Engineer: What surface of RelE, the bacterial addiction module toxin, does this nanobody cover?

Analyst: A mostly helical face, along with the loop between its helices and part of a neighbouring strand. All structures and outcomes here come from computer prediction, with no experimental check.

Engineer: The target sequence is: MSRIVTFYKTIDGRCPIQYFLDSLPSKVTQKVTWILSLLEDLDVVPSSYFKKLVGTEEIWECRIQFGSNAYRIFCFFVDNSVIVLTHGFIKKSQKIPKYEIEKAEAYRRDFLERRKRHE

The starting nanobody, numbered sequentially along its chain, is: QVQLQESGGGLVQAGGSLRLTCALSERTLGAKSVGWFRQPPGKEREFVASLIPSWGIAHYTDSVKGRFTISRDNAENTLYLQMNSLKTEDTAVYYCAASSTRGWDRPEAFDYWGQGTQVTVSS

How do they meet?

Analyst: In the binder's CDR2, W55 lies against target V5, F7, L36, S37 and E40, I57 touches F7 and Q18, the A58 backbone hydrogen-bonds to Q18, and H59 meets T29 and T33. Binder framework residues D62 and K65 hydrogen-bond to the backbone of target S26 and L24, respectively. In CDR3, R102 forms a salt bridge with target E40, W104 covers Q30, T33 and W34, and D105 hydrogen-bonds to Q30.

Engineer: Each variant is compared with the best design so far, the parent sequence. What does the swap I57->T do in CDR2?

Analyst: The modelled interface deteriorates. Isoleucine rests against target F7 and Q18, whereas the threonine variant cannot be placed reliably. Threonine is also branched but is smaller and polar, so it probably makes a poorer partner for the F7 ring.

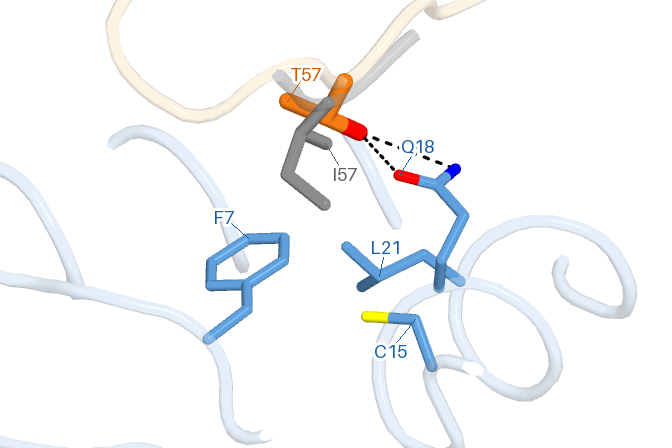
Close-up of I57->T near target F7, C15, Q18 and L21, with the old side chain gray, the new one orange and target residues blue. Only one of the repeated predictions is pictured each time, with dashes for its possible hydrogen bonds; some don't hold up in repeat predictions, and the text doesn't count them.

Engineer: And A109->G, in CDR3?

Analyst: The modelled interface is essentially unchanged. Neither residue makes lasting contact with the target. Binder D105 loses its hydrogen bond to target Q30 at no evident cost, and the parent sequence stays.

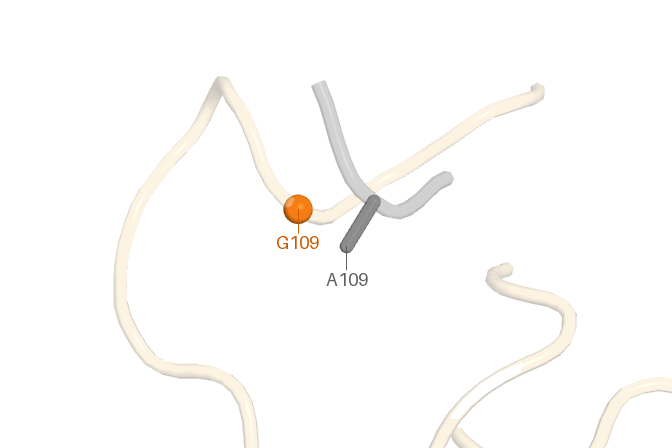
Close-up of A109->G, with no target residue near enough to draw.

Engineer: What about W104->L, in the same loop?

Analyst: This leaves the modelled interface about level. Tryptophan covers target Q30, T33 and W34, while leucine only grazes Q30 and W34. The big ring apparently contributes less than its footprint suggests. The swap is not kept.

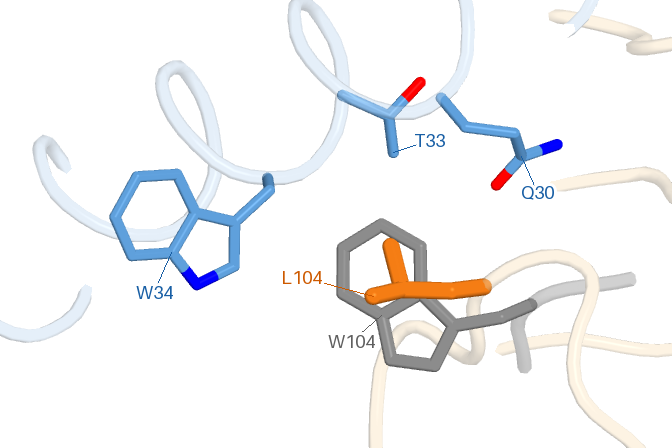
Close-up of W104->L beside target Q30, T33 and W34.

Engineer: How does G103->T + W104->T fare?

Analyst: The modelled interface improves, and this variant becomes the parent sequence. Binder T104 keeps contact with target Q30 and T33 but gives up W34. Position 103 has no consistent contact before or after. A small polar side chain may suit these polar helix residues, and replacing glycine may steady the loop, but this variant cannot separate the two effects.

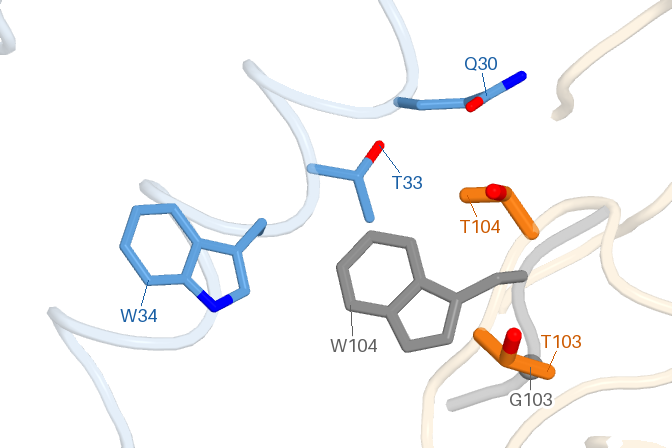
Close-up of G103->T + W104->T with target Q30, T33 and W34.

Engineer: What happens with W55->T, in CDR2?

Analyst: The modelled interface deteriorates sharply. In the parent sequence, tryptophan spans target V5, F7, T33, L36, S37 and E40, and hydrogen-bonds to E40. With threonine, no dependable binding arrangement emerges. It is probably too small to cover this partly hydrophobic patch between strand and helix.

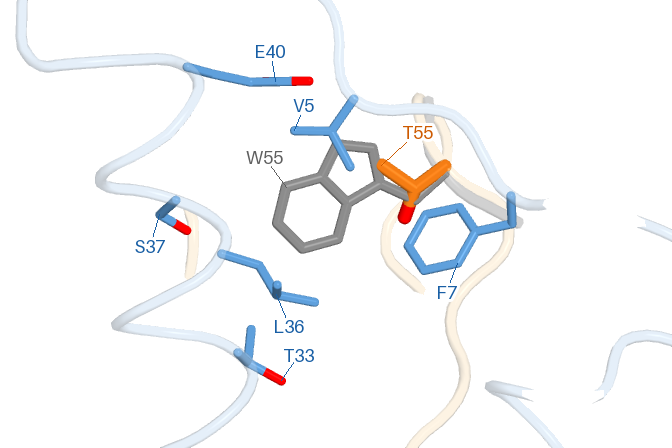
Close-up of W55->T, overlaid on the parent pose, with target V5, F7, T33, L36, S37 and E40.

Engineer: What does reversing a CDR3 charge with D105->R do?

Analyst: It makes the modelled interface deteriorate. Aspartate only brushes target Q30 in the parent sequence, while arginine reaches S26 and hydrogen-bonds to it. Those contacts do not explain the decline, but they show that a new hydrogen bond need not mean a better design.

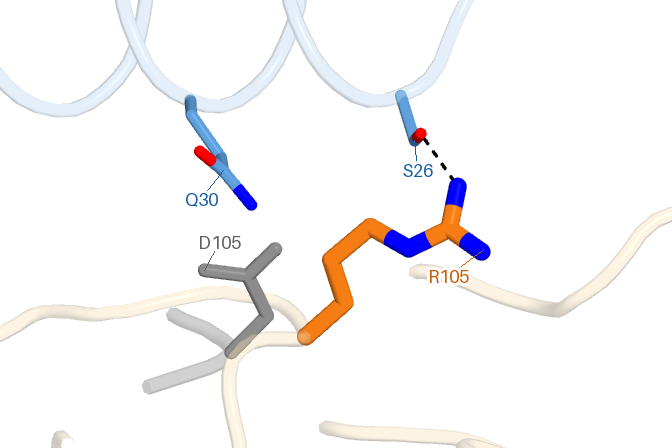
Close-up of D105->R near target S26 and Q30.

Engineer: And I57->L + R102->W, with a swap in each contacting loop?

Analyst: Together they cause the modelled interface to deteriorate. Binder L57 still meets target F7 but exchanges Q18 for L21. Binder W102 lies against target S37 and E40 and hydrogen-bonds to D41, in place of arginine's salt bridge to E40. Either the altered shape at 57 or the lost charge beside an acidic patch could be responsible.

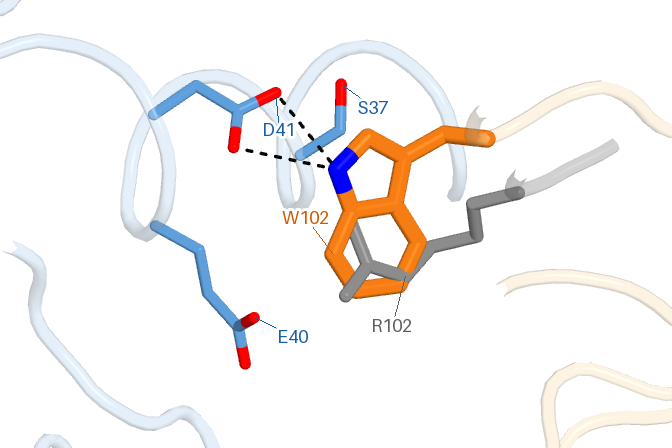
Close-up of R102->W with target S37, E40 and D41.

Engineer: How about T104->L?

Analyst: Here the modelled interface deteriorates. Leucine keeps threonine's contacts with target Q30 and T33, adds T29, and hydrogen-bonds to Q30 through its backbone. Meanwhile, binder H59 gains contact with target S26 and loses its hydrogen bond to T33. A larger, greasy side chain may fit this polar stretch less well, despite touching more of it.

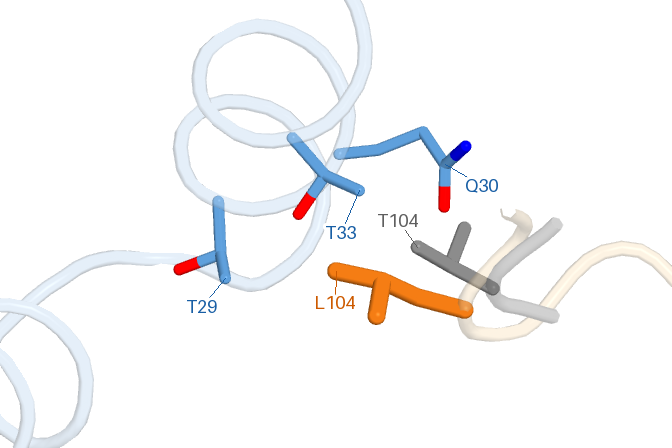
Close-up of T104->L beside target T29, Q30 and T33.

Engineer: What follows from R102->H?

Analyst: The modelled interface holds about steady. The salt bridge to target E40 disappears, and histidine rests against S37. Binder T104 gains hydrogen bonds to target Q30, as does D105 to S26, while target T33 loses its contact with T104 and its hydrogen bond with H59. These shifts may offset one another, so the salt bridge looks replaceable. The parent sequence retains arginine.

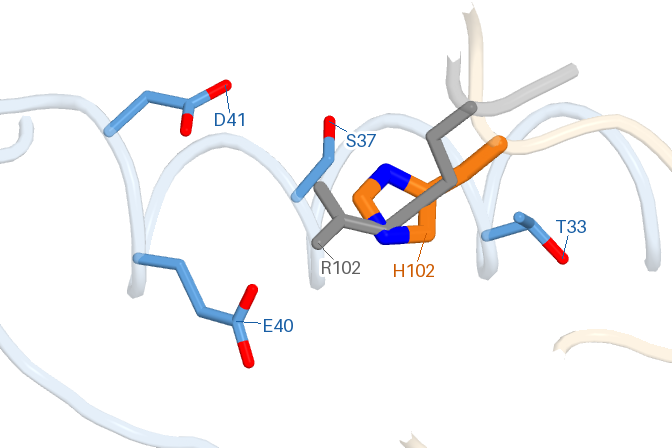
Close-up of R102->H with target T33, S37, E40 and D41.

Engineer: What about G56->S + R102->S?

Analyst: There is a large deterioration in the modelled interface. Binder G56 lightly touches target Q18 and R102 pairs with E40, but the double serine variant has no trustworthy placement. Glycine may allow a backbone turn that positions W55 and I57, or serine at 102 may be too short to stand in for arginine. Neither swap can be blamed alone.

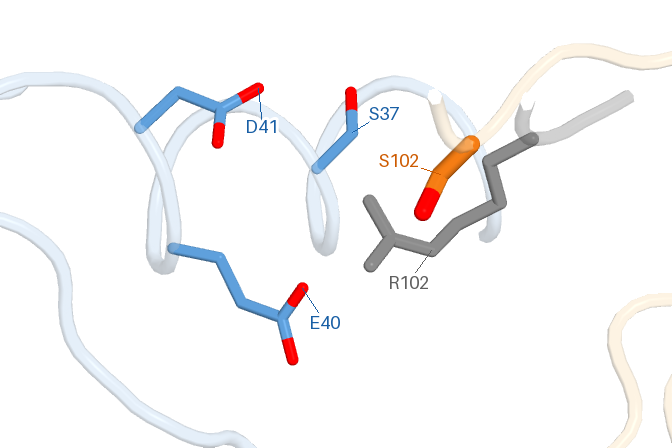
Close-up of R102->S near target S37, E40 and D41.

Engineer: And W55->F + R102->L?

Analyst: The modelled interface deteriorates severely. Tryptophan's broad contact and arginine's salt bridge give way to a complex too uncertain to read. Phenylalanine is aromatic but lacks the ring NH, and leucine is uncharged, so neither can make the parent sequence's polar link to target E40. That is a plausible cause, though the two swaps' shares are unknown.

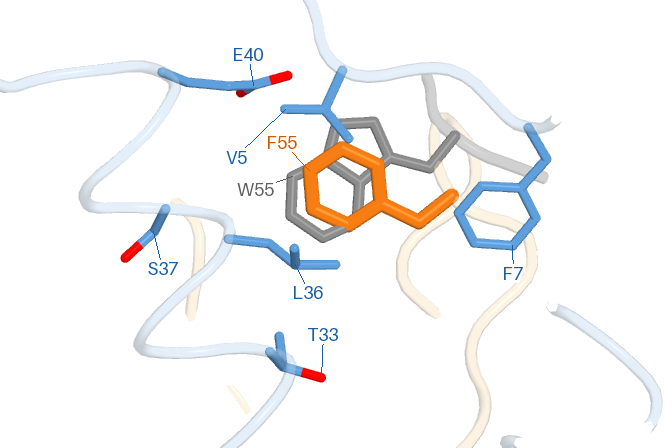
Close-up of W55->F with target V5, F7, T33, L36, S37 and E40.

Engineer: What does A58->H do in CDR2?

Analyst: With histidine, the modelled interface improves, giving a new parent sequence. Alanine holds target Q18 only through a backbone hydrogen bond. Histidine keeps that bond, lies against Q18 and adds a side-chain hydrogen bond to it. This fuller contact probably outweighs the loss of binder H59's hydrogen bond to target T33.

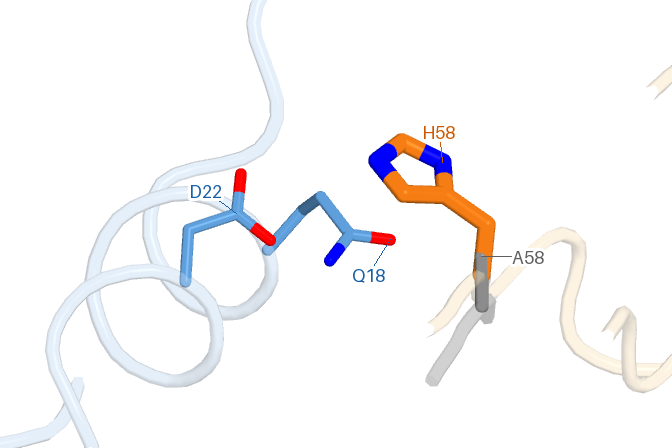
Close-up of A58->H beside target Q18 and D22.

Engineer: How does W55->S fare in that background?

Analyst: The modelled interface deteriorates dramatically. Tryptophan covers target V5, F7, L36, S37 and E40, whereas the serine variant finds no convincing position. As with threonine, a small hydroxyl side chain seems unable to replace the ring's surface and its reach to E40.

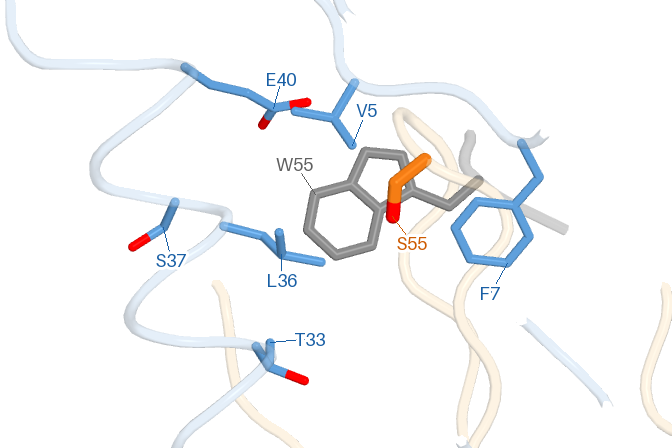
Close-up of W55->S with target V5, F7, T33, L36, S37 and E40.

Engineer: What about T104->Y?

Analyst: Tyrosine makes the modelled interface deteriorate. It keeps contact with target T33 but trades Q30 for T29. Since leucine also falls short of threonine and is about level with tryptophan, the likely preference here is for a compact side chain.

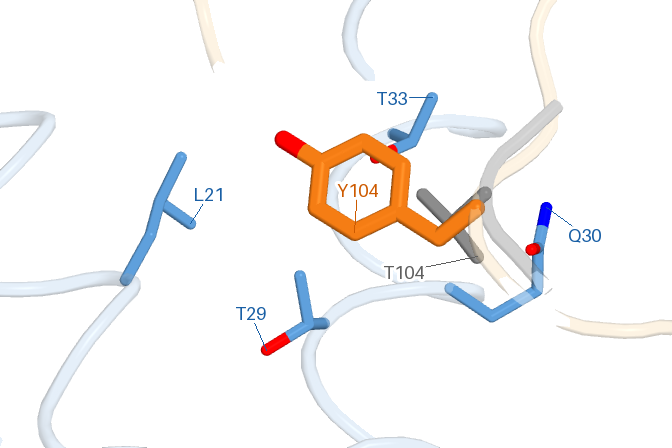
Close-up of T104->Y near target L21, T29, Q30 and T33.

Engineer: And F110->V, in CDR3?

Analyst: The modelled interface improves, and the swap is carried forward. Neither side chain has a persistent target contact. Elsewhere, binder H58 gains a hydrogen bond to target D22, H59 regains its bond to T33, and D62 meets P25. Binder T104 loses contact with target T33, as does R106 with Q30. The effect appears indirect, perhaps through a change in how CDR3 sits against the nanobody's own body.

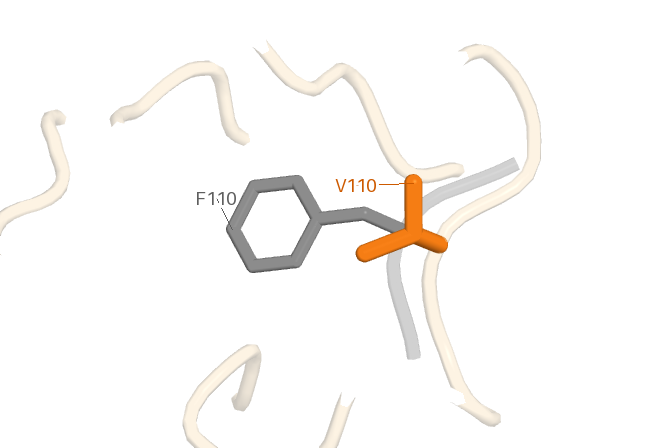
Close-up of F110->V, with no target residue within drawing range.

Engineer: Which design comes out best overall?

Analyst: The one carrying A58->H + G103->T + W104->T + F110->V. Its modelled interface improves greatly over the start and is predicted with confidence. In this complex, binder T103 lies against target T33 and W34, while T104 is no longer among the contacts.

Its sequence is: QVQLQESGGGLVQAGGSLRLTCALSERTLGAKSVGWFRQPPGKEREFVASLIPSWGIHHYTDSVKGRFTISRDNAENTLYLQMNSLKTEDTAVYYCAASSTRTTDRPEAVDYWGQGTQVTVSS

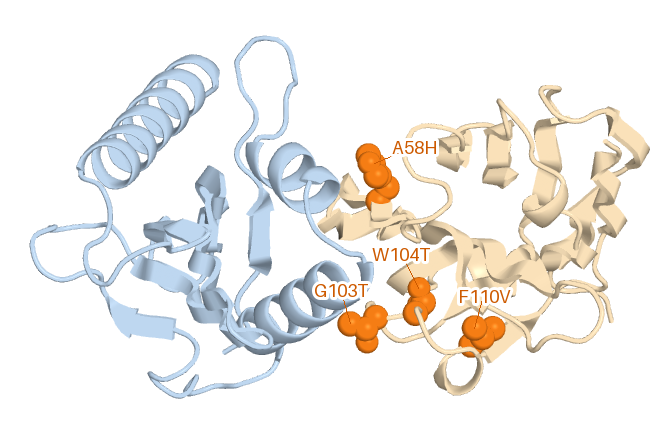
The whole final complex, with the target pale blue, the binder pale orange and side chains that differ from the start as orange spheres.

Engineer: So what does this target want from a binder?

Analyst: The predictions favor an interface centred on CDR2. Binder position 55 calls for tryptophan, which covers target V5, F7 and L36 and hydrogen-bonds to E40. They also favor hydrophobic isoleucine at 57 against target F7, and histidine at 58 for hydrogen bonds to Q18 and D22. Binder H59, D62 and K65 supply further polar contacts, though no variant tests them.

In CDR3, the predictions favor arginine or histidine at 102, the threonine pair at 103 and 104, and valine over phenylalanine at 110. They argue against small polar residues at 55 or 57, leucine or tyrosine in place of T104, and arginine at 105. Changing G56 deserves caution, although the only evidence comes from a double swap.